User: The target is the beta-lactamase hydrolase-like protein phosphatase-like domain-containing protein from Filomicrobium, possibly just one domain of it.

Target sequence: MQNLITINKDFAVAKSEPHPEQLKEFAADGFRSIVNLQPKEEKQKIPEDVERRLAKEAGLTYRHIAVSRNELDSQVVEKFRQEVETLPKPVVVHCASGKRAGALTMMHVGVTTNQSGEETLQHAKAIGFDCDTPQLANFIRDYVDRARDA

Starting 70-residue minibinder: SSGVPEPISLEEFERLMREVIELLERQGKSRGPSERLARQGAENPSARRWIAADARAELRRLRRAERRAR

Predicted structure:
Amino acid sequence: MQNLITINKDFAVAKSEPHPEQLKEFAADGFRSIVNLQPKEEKQKIPEDVERRLAKEAGLTYRHIAVSRNELDSQVVEKFRQEVETLPKPVVVHCASGKRAGALTMMHVGVTTNQSGEETLQHAKAIGFDCDTPQLANFIRDYVDRARDA
Amino acid sequence: SSGVPEPISLEEFERLMREVIELLERQGKSRGPSERLARQGAENPSARRWIAADARAELRRLRRAERRAR
């Protein structure tokens, strides 16, 4: 089974790129949508257009939201959040290794559940998304603190 | 840090998740996500309190929906 971290009833994060057979498995497990965060230039094992077709064949709503490894900014987070709000739940989010998927999904969950930025970081660490760098941790904290209506 | 959910025993956690799953079943809703969360919280004590907090909120919503359907 794919290394999958379930965050809440609406979201899970895959820690690797899906294999073709996993798309059917996600649907069988009750997922309604899959989000692919990998830009085309990363050269996925399954090309983006092939993943899209296979996801559709499996009955999943497919969304491609390209997020570069080193270009996480507020506009990217806002776009991600807007896109996932419209998707049938539950949603599985993936990138290459789960780092981007985890960060974006935890920021969304942190804001929608009215966590502080520090609470979001503690939540993420508790479920397996420990930030690699102080820069990423600071970005997440600042984003969530600014975005919530505290 | 303030706002971190209170700890929950494994026994209380399993009872909570059973209640959520039972209501989902009665309402014909997907149980998959909650079953995965139950396994994840049983295996990971540090995640358990966060899952429980979300599950308590969900339980309240499920009970409200059940009352409305009657």

How does this design sit on the target?

Expert: Mainly through its second and third helices. Every structure and outcome here comes from computational prediction of the interface, not from measurement.

On binder helix 2, Pro33, Arg36, Leu37 and Gln40 cover the target strand bearing Thr6 and Asn8, along with nearby Lys9, Asp29, Phe31 and Pro90. Binder Asn44 and helix 3 residues Ser46, Ala47 and Trp50 meet the target's helical surface from Glu119 to Ile127. Farther along, binder Glu58 and Arg61 lie near target Lys9, while the binder's N-terminal loop reaches target Glu119.

User: In the first trial, does the binder attach better after G3Y/L37Q?

Expert: No, it is predicted to attach less well. Binder position 3 keeps its backbone hydrogen bond to target Glu119, and Gln37 rests against target Thr6 and Asn8 as leucine does, but binder Arg36 loses contact with Thr6. A polar amide may cover the strand less well than leucine, though neither replacement is tested alone. The starting design remains the incumbent, the best so far.

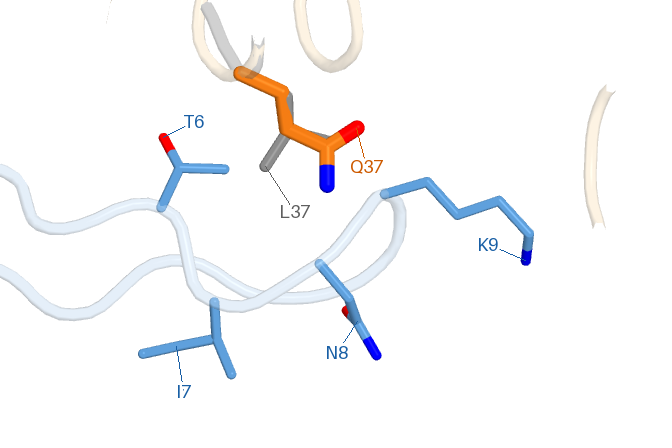
L37Q beside target Thr6, Asn8 and Lys9, with the old side chain gray, the new one orange and target residues blue. Dashes in these pictures mark polar contacts in a single prediction; the description keeps to bonds found in a majority of the models.

User: Should R61H be considered a downgrade from the incumbent?

Expert: No, it is essentially a lateral move in the prediction, and it is not kept. Binder Arg61 puts a positive charge near target Lys9, whereas histidine makes no lasting contact. Removing the like charge brings no clear gain, which suggests that any repulsion is mild.

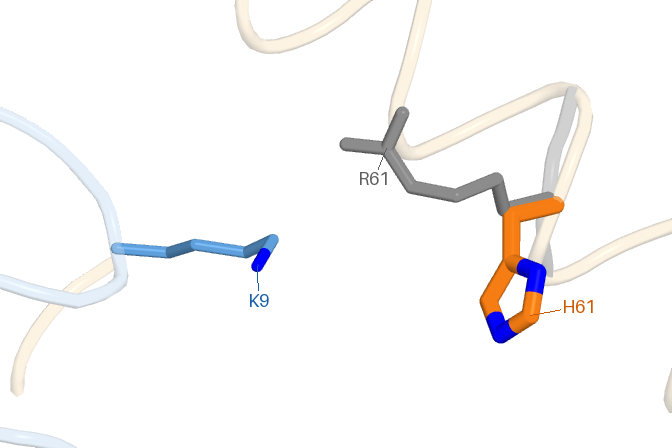
R61H with target Lys9.

User: Does S2A improve binding?

Expert: Yes, predicted binding improves, and S2A joins the incumbent. In the binder's N-terminal loop, Ser2 only grazes target Glu119, while Ala2 also brushes Thr113 and Asn114. A small methyl group may settle here more easily than a hydroxyl that prefers water, but such light contacts explain little.

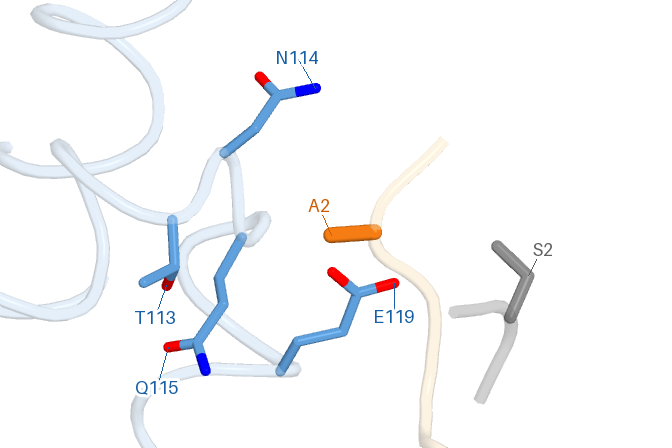
S2A near target Thr113, Asn114 and Glu119, with the old binder laid onto the new pose.

User: Would E58Q leave the binder binding any differently?

Expert: No, essentially no differently in the model, so the incumbent stands. Glutamate and glutamine both lean against target Lys9 from binder helix 3. They have similar reach, so the negative charge appears to add little, even beside a lysine.

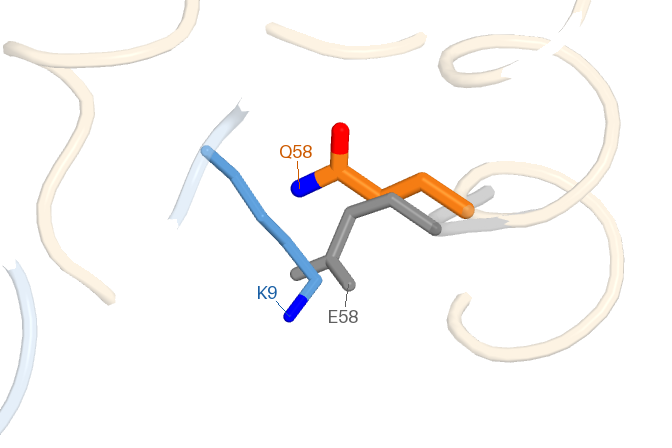
E58Q with target Lys9.

User: After A47Y, does the binder attach better than before?

Expert: No, it is predicted to attach far less well, and Ala47 stays. Tyrosine keeps alanine's contact with target Ile127 and adds hydrogen bonds to the backbone of target Thr6 and Ile7. However, binder Gln40 loses its packing and backbone hydrogen bond at Thr6, while binder Arg36 rearranges its bonds. The large ring seems to intrude where helix 2 meets the strand, costing more than the new bonds return.

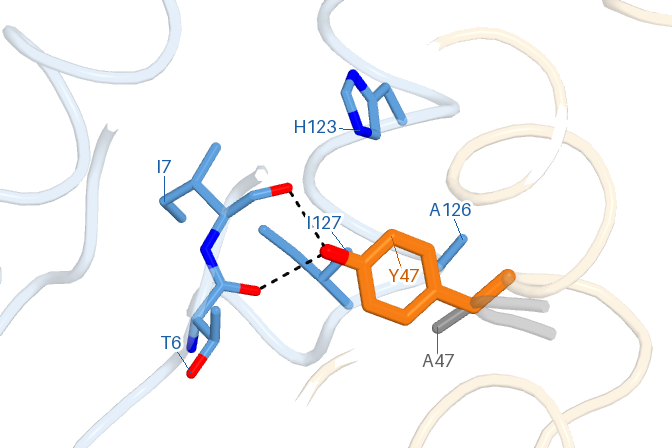
A47Y among target Thr6, Ile7, His123 and Ile127.

User: Is W50S a downgrade from the incumbent?

Expert: Yes, a large predicted downgrade, and it is dropped. Binder Trp50 spreads over target Glu119, Gln122 and His123. With serine, the binder cannot be placed reliably, so there are no new contacts to interpret. The broad indole probably anchors helix 3 with a surface that serine cannot supply.

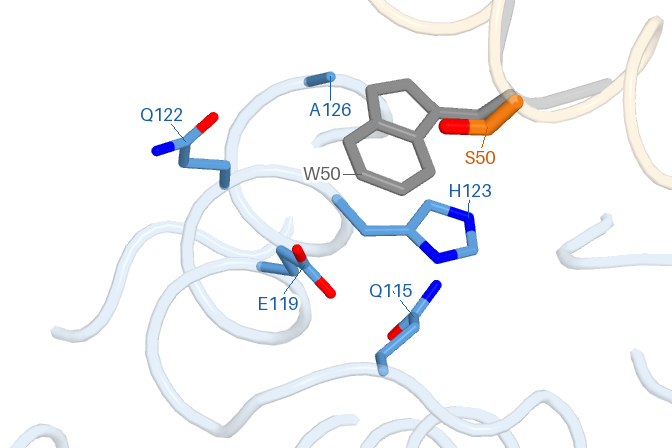
W50S laid onto the earlier design's pose, near target Glu119, Gln122 and His123.

User: Does E58N improve binding to the target?

Expert: Yes, computed binding improves, and the incumbent now carries S2A/E58N. Binder Asn58 still lies against target Lys9, while binder Arg36 trades a hydrogen bond to the backbone of target Asp29 for a salt bridge with that residue. Since glutamine also removes the charge without helping, asparagine's shorter reach is the likelier advantage.

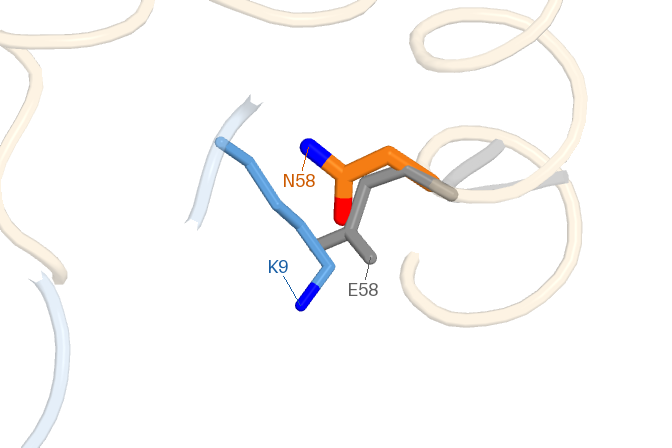
E58N with target Lys9.

User: Would R70Q make the binder hold on any differently?

Expert: No, predicted binding is essentially unchanged, and the replacement is left out. Neither arginine nor glutamine at the binder's C-terminus stays in contact with the target. Binder Arg36 picks up a contact with target Met1, without evident benefit.

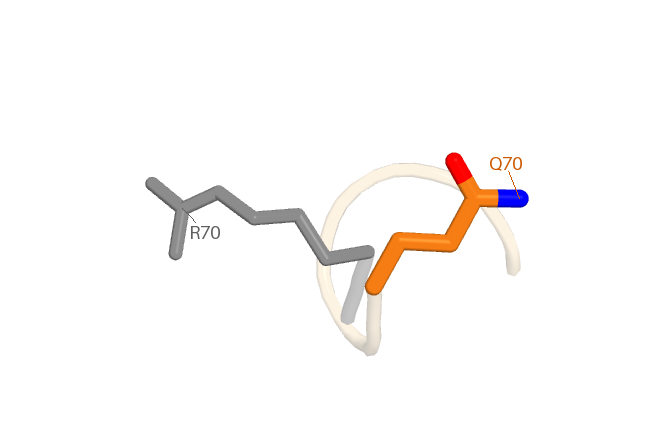
R70Q, with no target residue close enough to be drawn.

User: Does the binder attach better with A2N/A47F?

Expert: No, it is expected to attach less well, so neither is kept. In the incumbent, the backbone of Ala2 hydrogen-bonds to that of target Asn114, whereas Asn2 only skims that area. Binder Phe47 still meets target Ile127, but neighboring binder Ser46 loses its hydrogen bond to the backbone of target Ala126. Either larger side chain could be responsible.

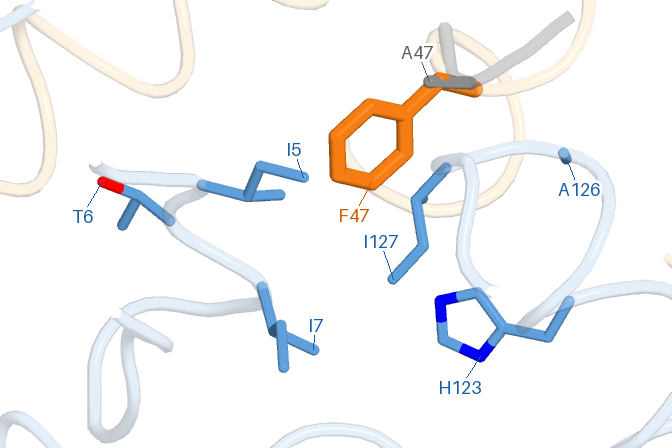
A47F among target Thr6, Ile7, Ala126 and Ile127.

User: Should A2Y count as a downgrade?

Expert: Yes, it is a modelled downgrade, and Ala2 stays. The backbone hydrogen bond to target Asn114 disappears, and tyrosine finds no stable contact in return. A bulky side chain may keep the binder loop from approaching closely enough for the backbones to pair.

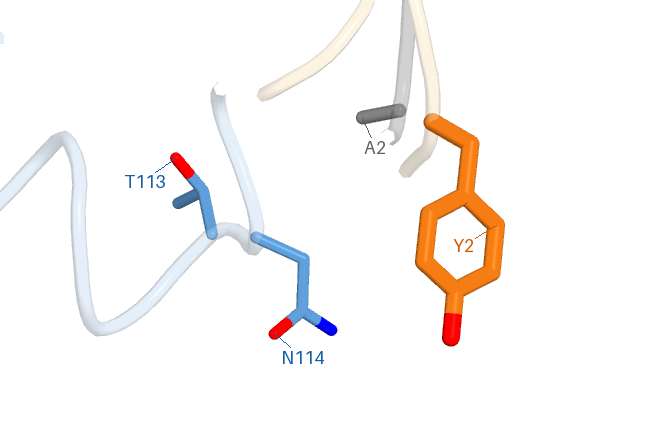
A2Y near target Thr113 and Asn114.

User: Does D54E improve binding?

Expert: No, it makes predicted binding worse, so the incumbent stands. On binder helix 3, Asp54 sits against target Asn8 and hydrogen-bonds to the backbone of Lys9. Glutamate keeps both interactions, but binder Arg36 reverts from its salt bridge with target Asp29 to a backbone hydrogen bond. Accommodating the extra methylene may shift the binder, even though the charge is conserved.

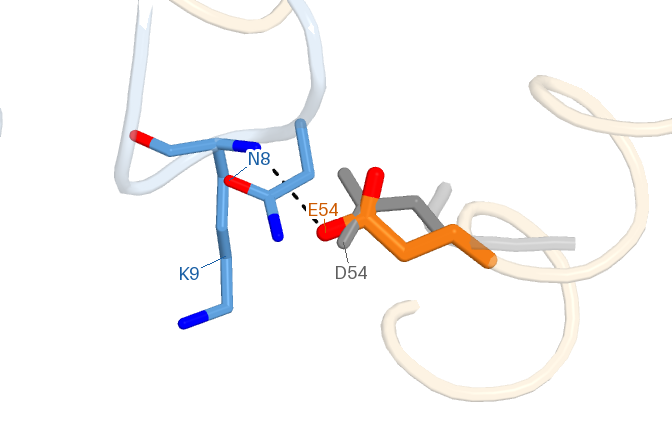
D54E beside target Asn8 and Lys9.

User: Would L37P/D54I leave the binder binding any differently?

Expert: Yes, far more weakly by prediction, and both are discarded. Binder Leu37 and Asp54 normally meet the target around Thr6, Asn8 and Lys9, but this variant has no trustworthy placement. Proline can disrupt helix 2, and isoleucine's side chain cannot accept a hydrogen bond as aspartate does. The trial cannot separate these possible causes.

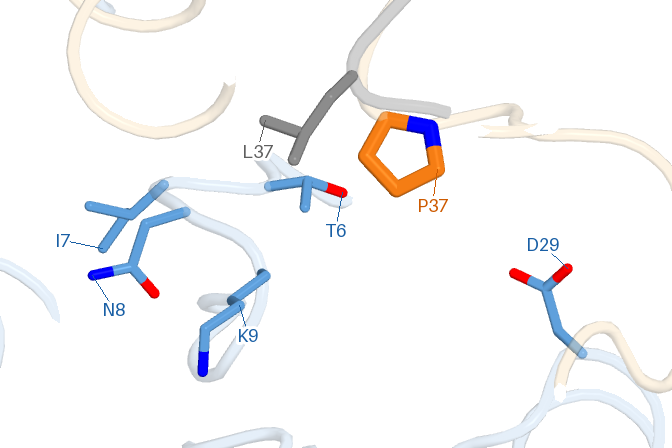
L37P laid onto the earlier design's pose, near target Thr6, Asn8 and Lys9.

User: After A47L, does the binder attach better?

Expert: No, it attaches far less well in the model, and Ala47 remains. Leucine touches target Ala126 as well as Ile127, but binder Asn44 loses its hydrogen bond to the Ala126 backbone. Binder Ser1 and Ala2 also lose their bonds to target Glu119 and Asn114. As with tyrosine, added bulk seems to unsettle the interface, even without an aromatic ring.

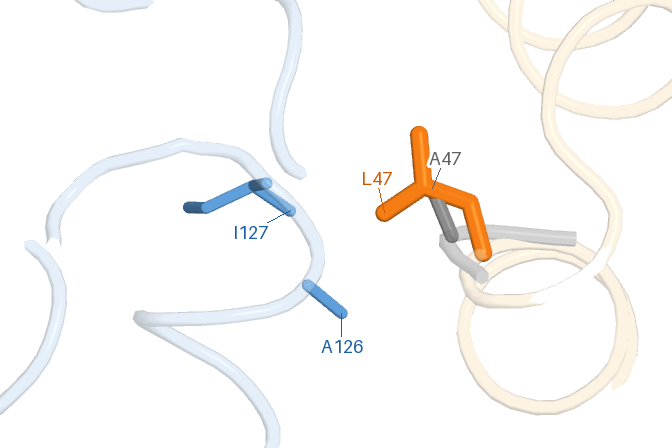
A47L beside target Ala126 and Ile127.

User: Is P33V/A57E a downgrade from the incumbent?

Expert: No, it is a predicted upgrade, and both replacements are carried forward. In the incumbent, Pro33 rests against only target Pro90, whereas Val33 also reaches Lys9 and Phe31. Binder Ser30 gains a hydrogen bond to the backbone of target Asp29. Binder position 57 has no persistent target contact either way. Fuller nonpolar packing by valine is plausible, but the gain belongs to the pair.

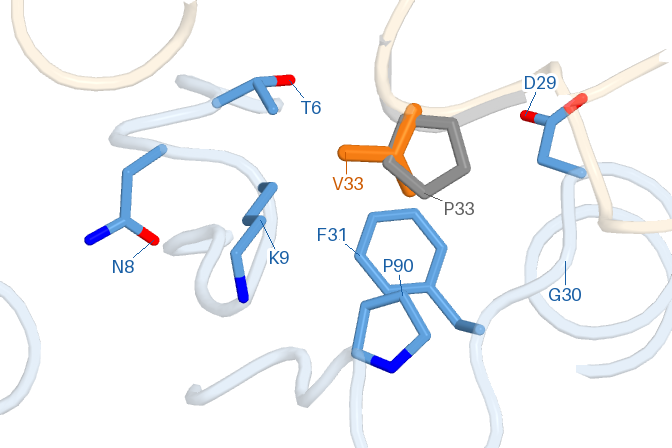
P33V among target Lys9, Phe31 and Pro90.

User: Would R36Q change how strongly the binder holds?

Expert: No, computed binding is about the same, and Arg36 stays. This helix 2 arginine lies across target Leu4 and Thr6 and forms a salt bridge with Asp29. Glutamine remains against Thr6 and hydrogen-bonds to both Thr6 and Asp29, so neutral polar contacts can apparently stand in for the charge pair.

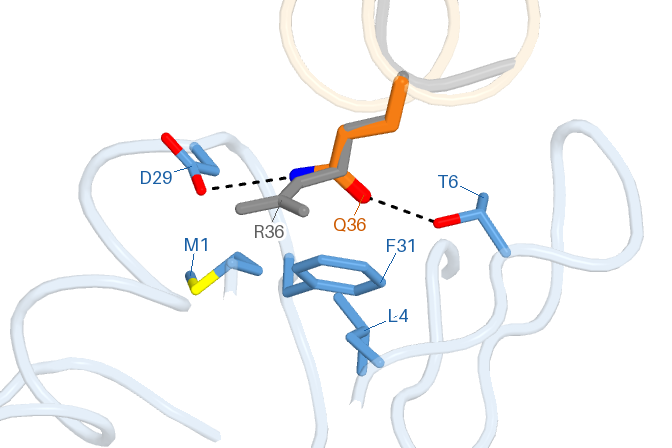
R36Q near target Leu4, Thr6 and Asp29.

User: Does S46Q improve binding?

Expert: No, it is predicted to be roughly neutral and is not adopted. Serine and glutamine both touch target Ala126 from early in binder helix 3. The longer side chain seems to be tolerated but finds no new partner.

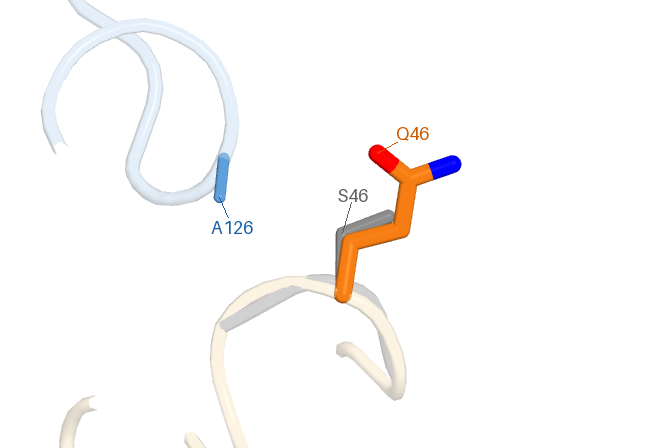
S46Q beside target Ala126.

User: With D54Y, does the binder attach better than before?

Expert: No, it is predicted to attach less well, and Asp54 stays. Tyrosine keeps contact with target Asn8, reaches Val109, Thr113 and His123, and hydrogen-bonds to Gln115 and His123. It gives up the bond to the target Lys9 backbone, however, and binder Ser1 and Ala2 lose their interactions with target Ser116 and Asn114. The ring may compete with the binder's own N-terminal loop for this surface.

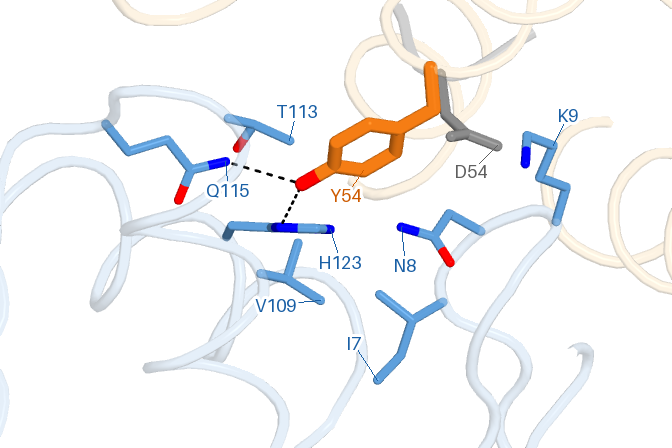
D54Y among target Asn8, Lys9, Thr113, Gln115 and His123.

User: Which design comes out best overall?

Expert: The one carrying S2A/P33V/A57E/E58N. Its predicted binding is far better than the starting design's, and its interface is modelled with confidence.

Final sequence: SAGVPEPISLEEFERLMREVIELLERQGKSRGVSERLARQGAENPSARRWIAADARENLRRLRRAERRAR

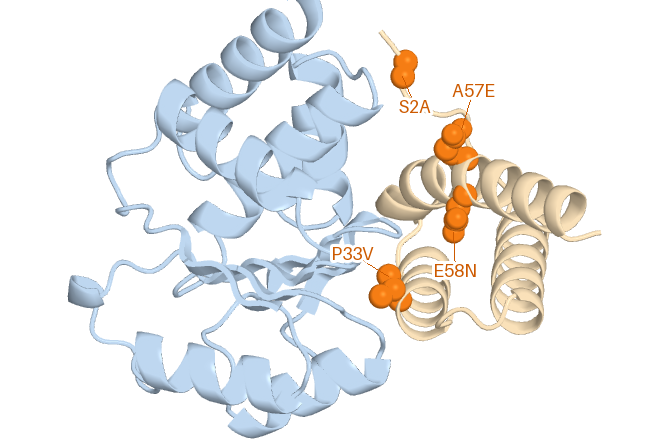
The whole final complex, with the target pale blue, the binder pale orange and side chains that differ from the start as orange spheres.

User: What does this target want from a binder?

Expert: The predictions favor a close fit to both its N-terminal strand and its helical surface. Against the helix, they favor a broad aromatic, binder Trp50, beside a very small Ala47, with Asn44 bonding to the backbone of target Ala126.

Along the strand, the favored design keeps nonpolar Leu37 and hydrogen-bonding Gln40 at target Thr6, plus short Asp54 at the backbone of target Lys9. Binder position 58 does best with a short amide, and position 36 accepts arginine or glutamine facing target Asp29. Binder Val33 is favored in combination with Glu57, and small Ala2 suits the close approach to target Asn114.

The predictions argue against bulk at binder positions 2 and 47, a longer side chain at 54 and shrinking Trp50. Glutamine and proline at 37 are suspect, though seen only in pairs, while the replacements at 46, 61 and 70 make little difference. Extra contacts tend not to pay when they displace existing hydrogen bonds to the target's backbone.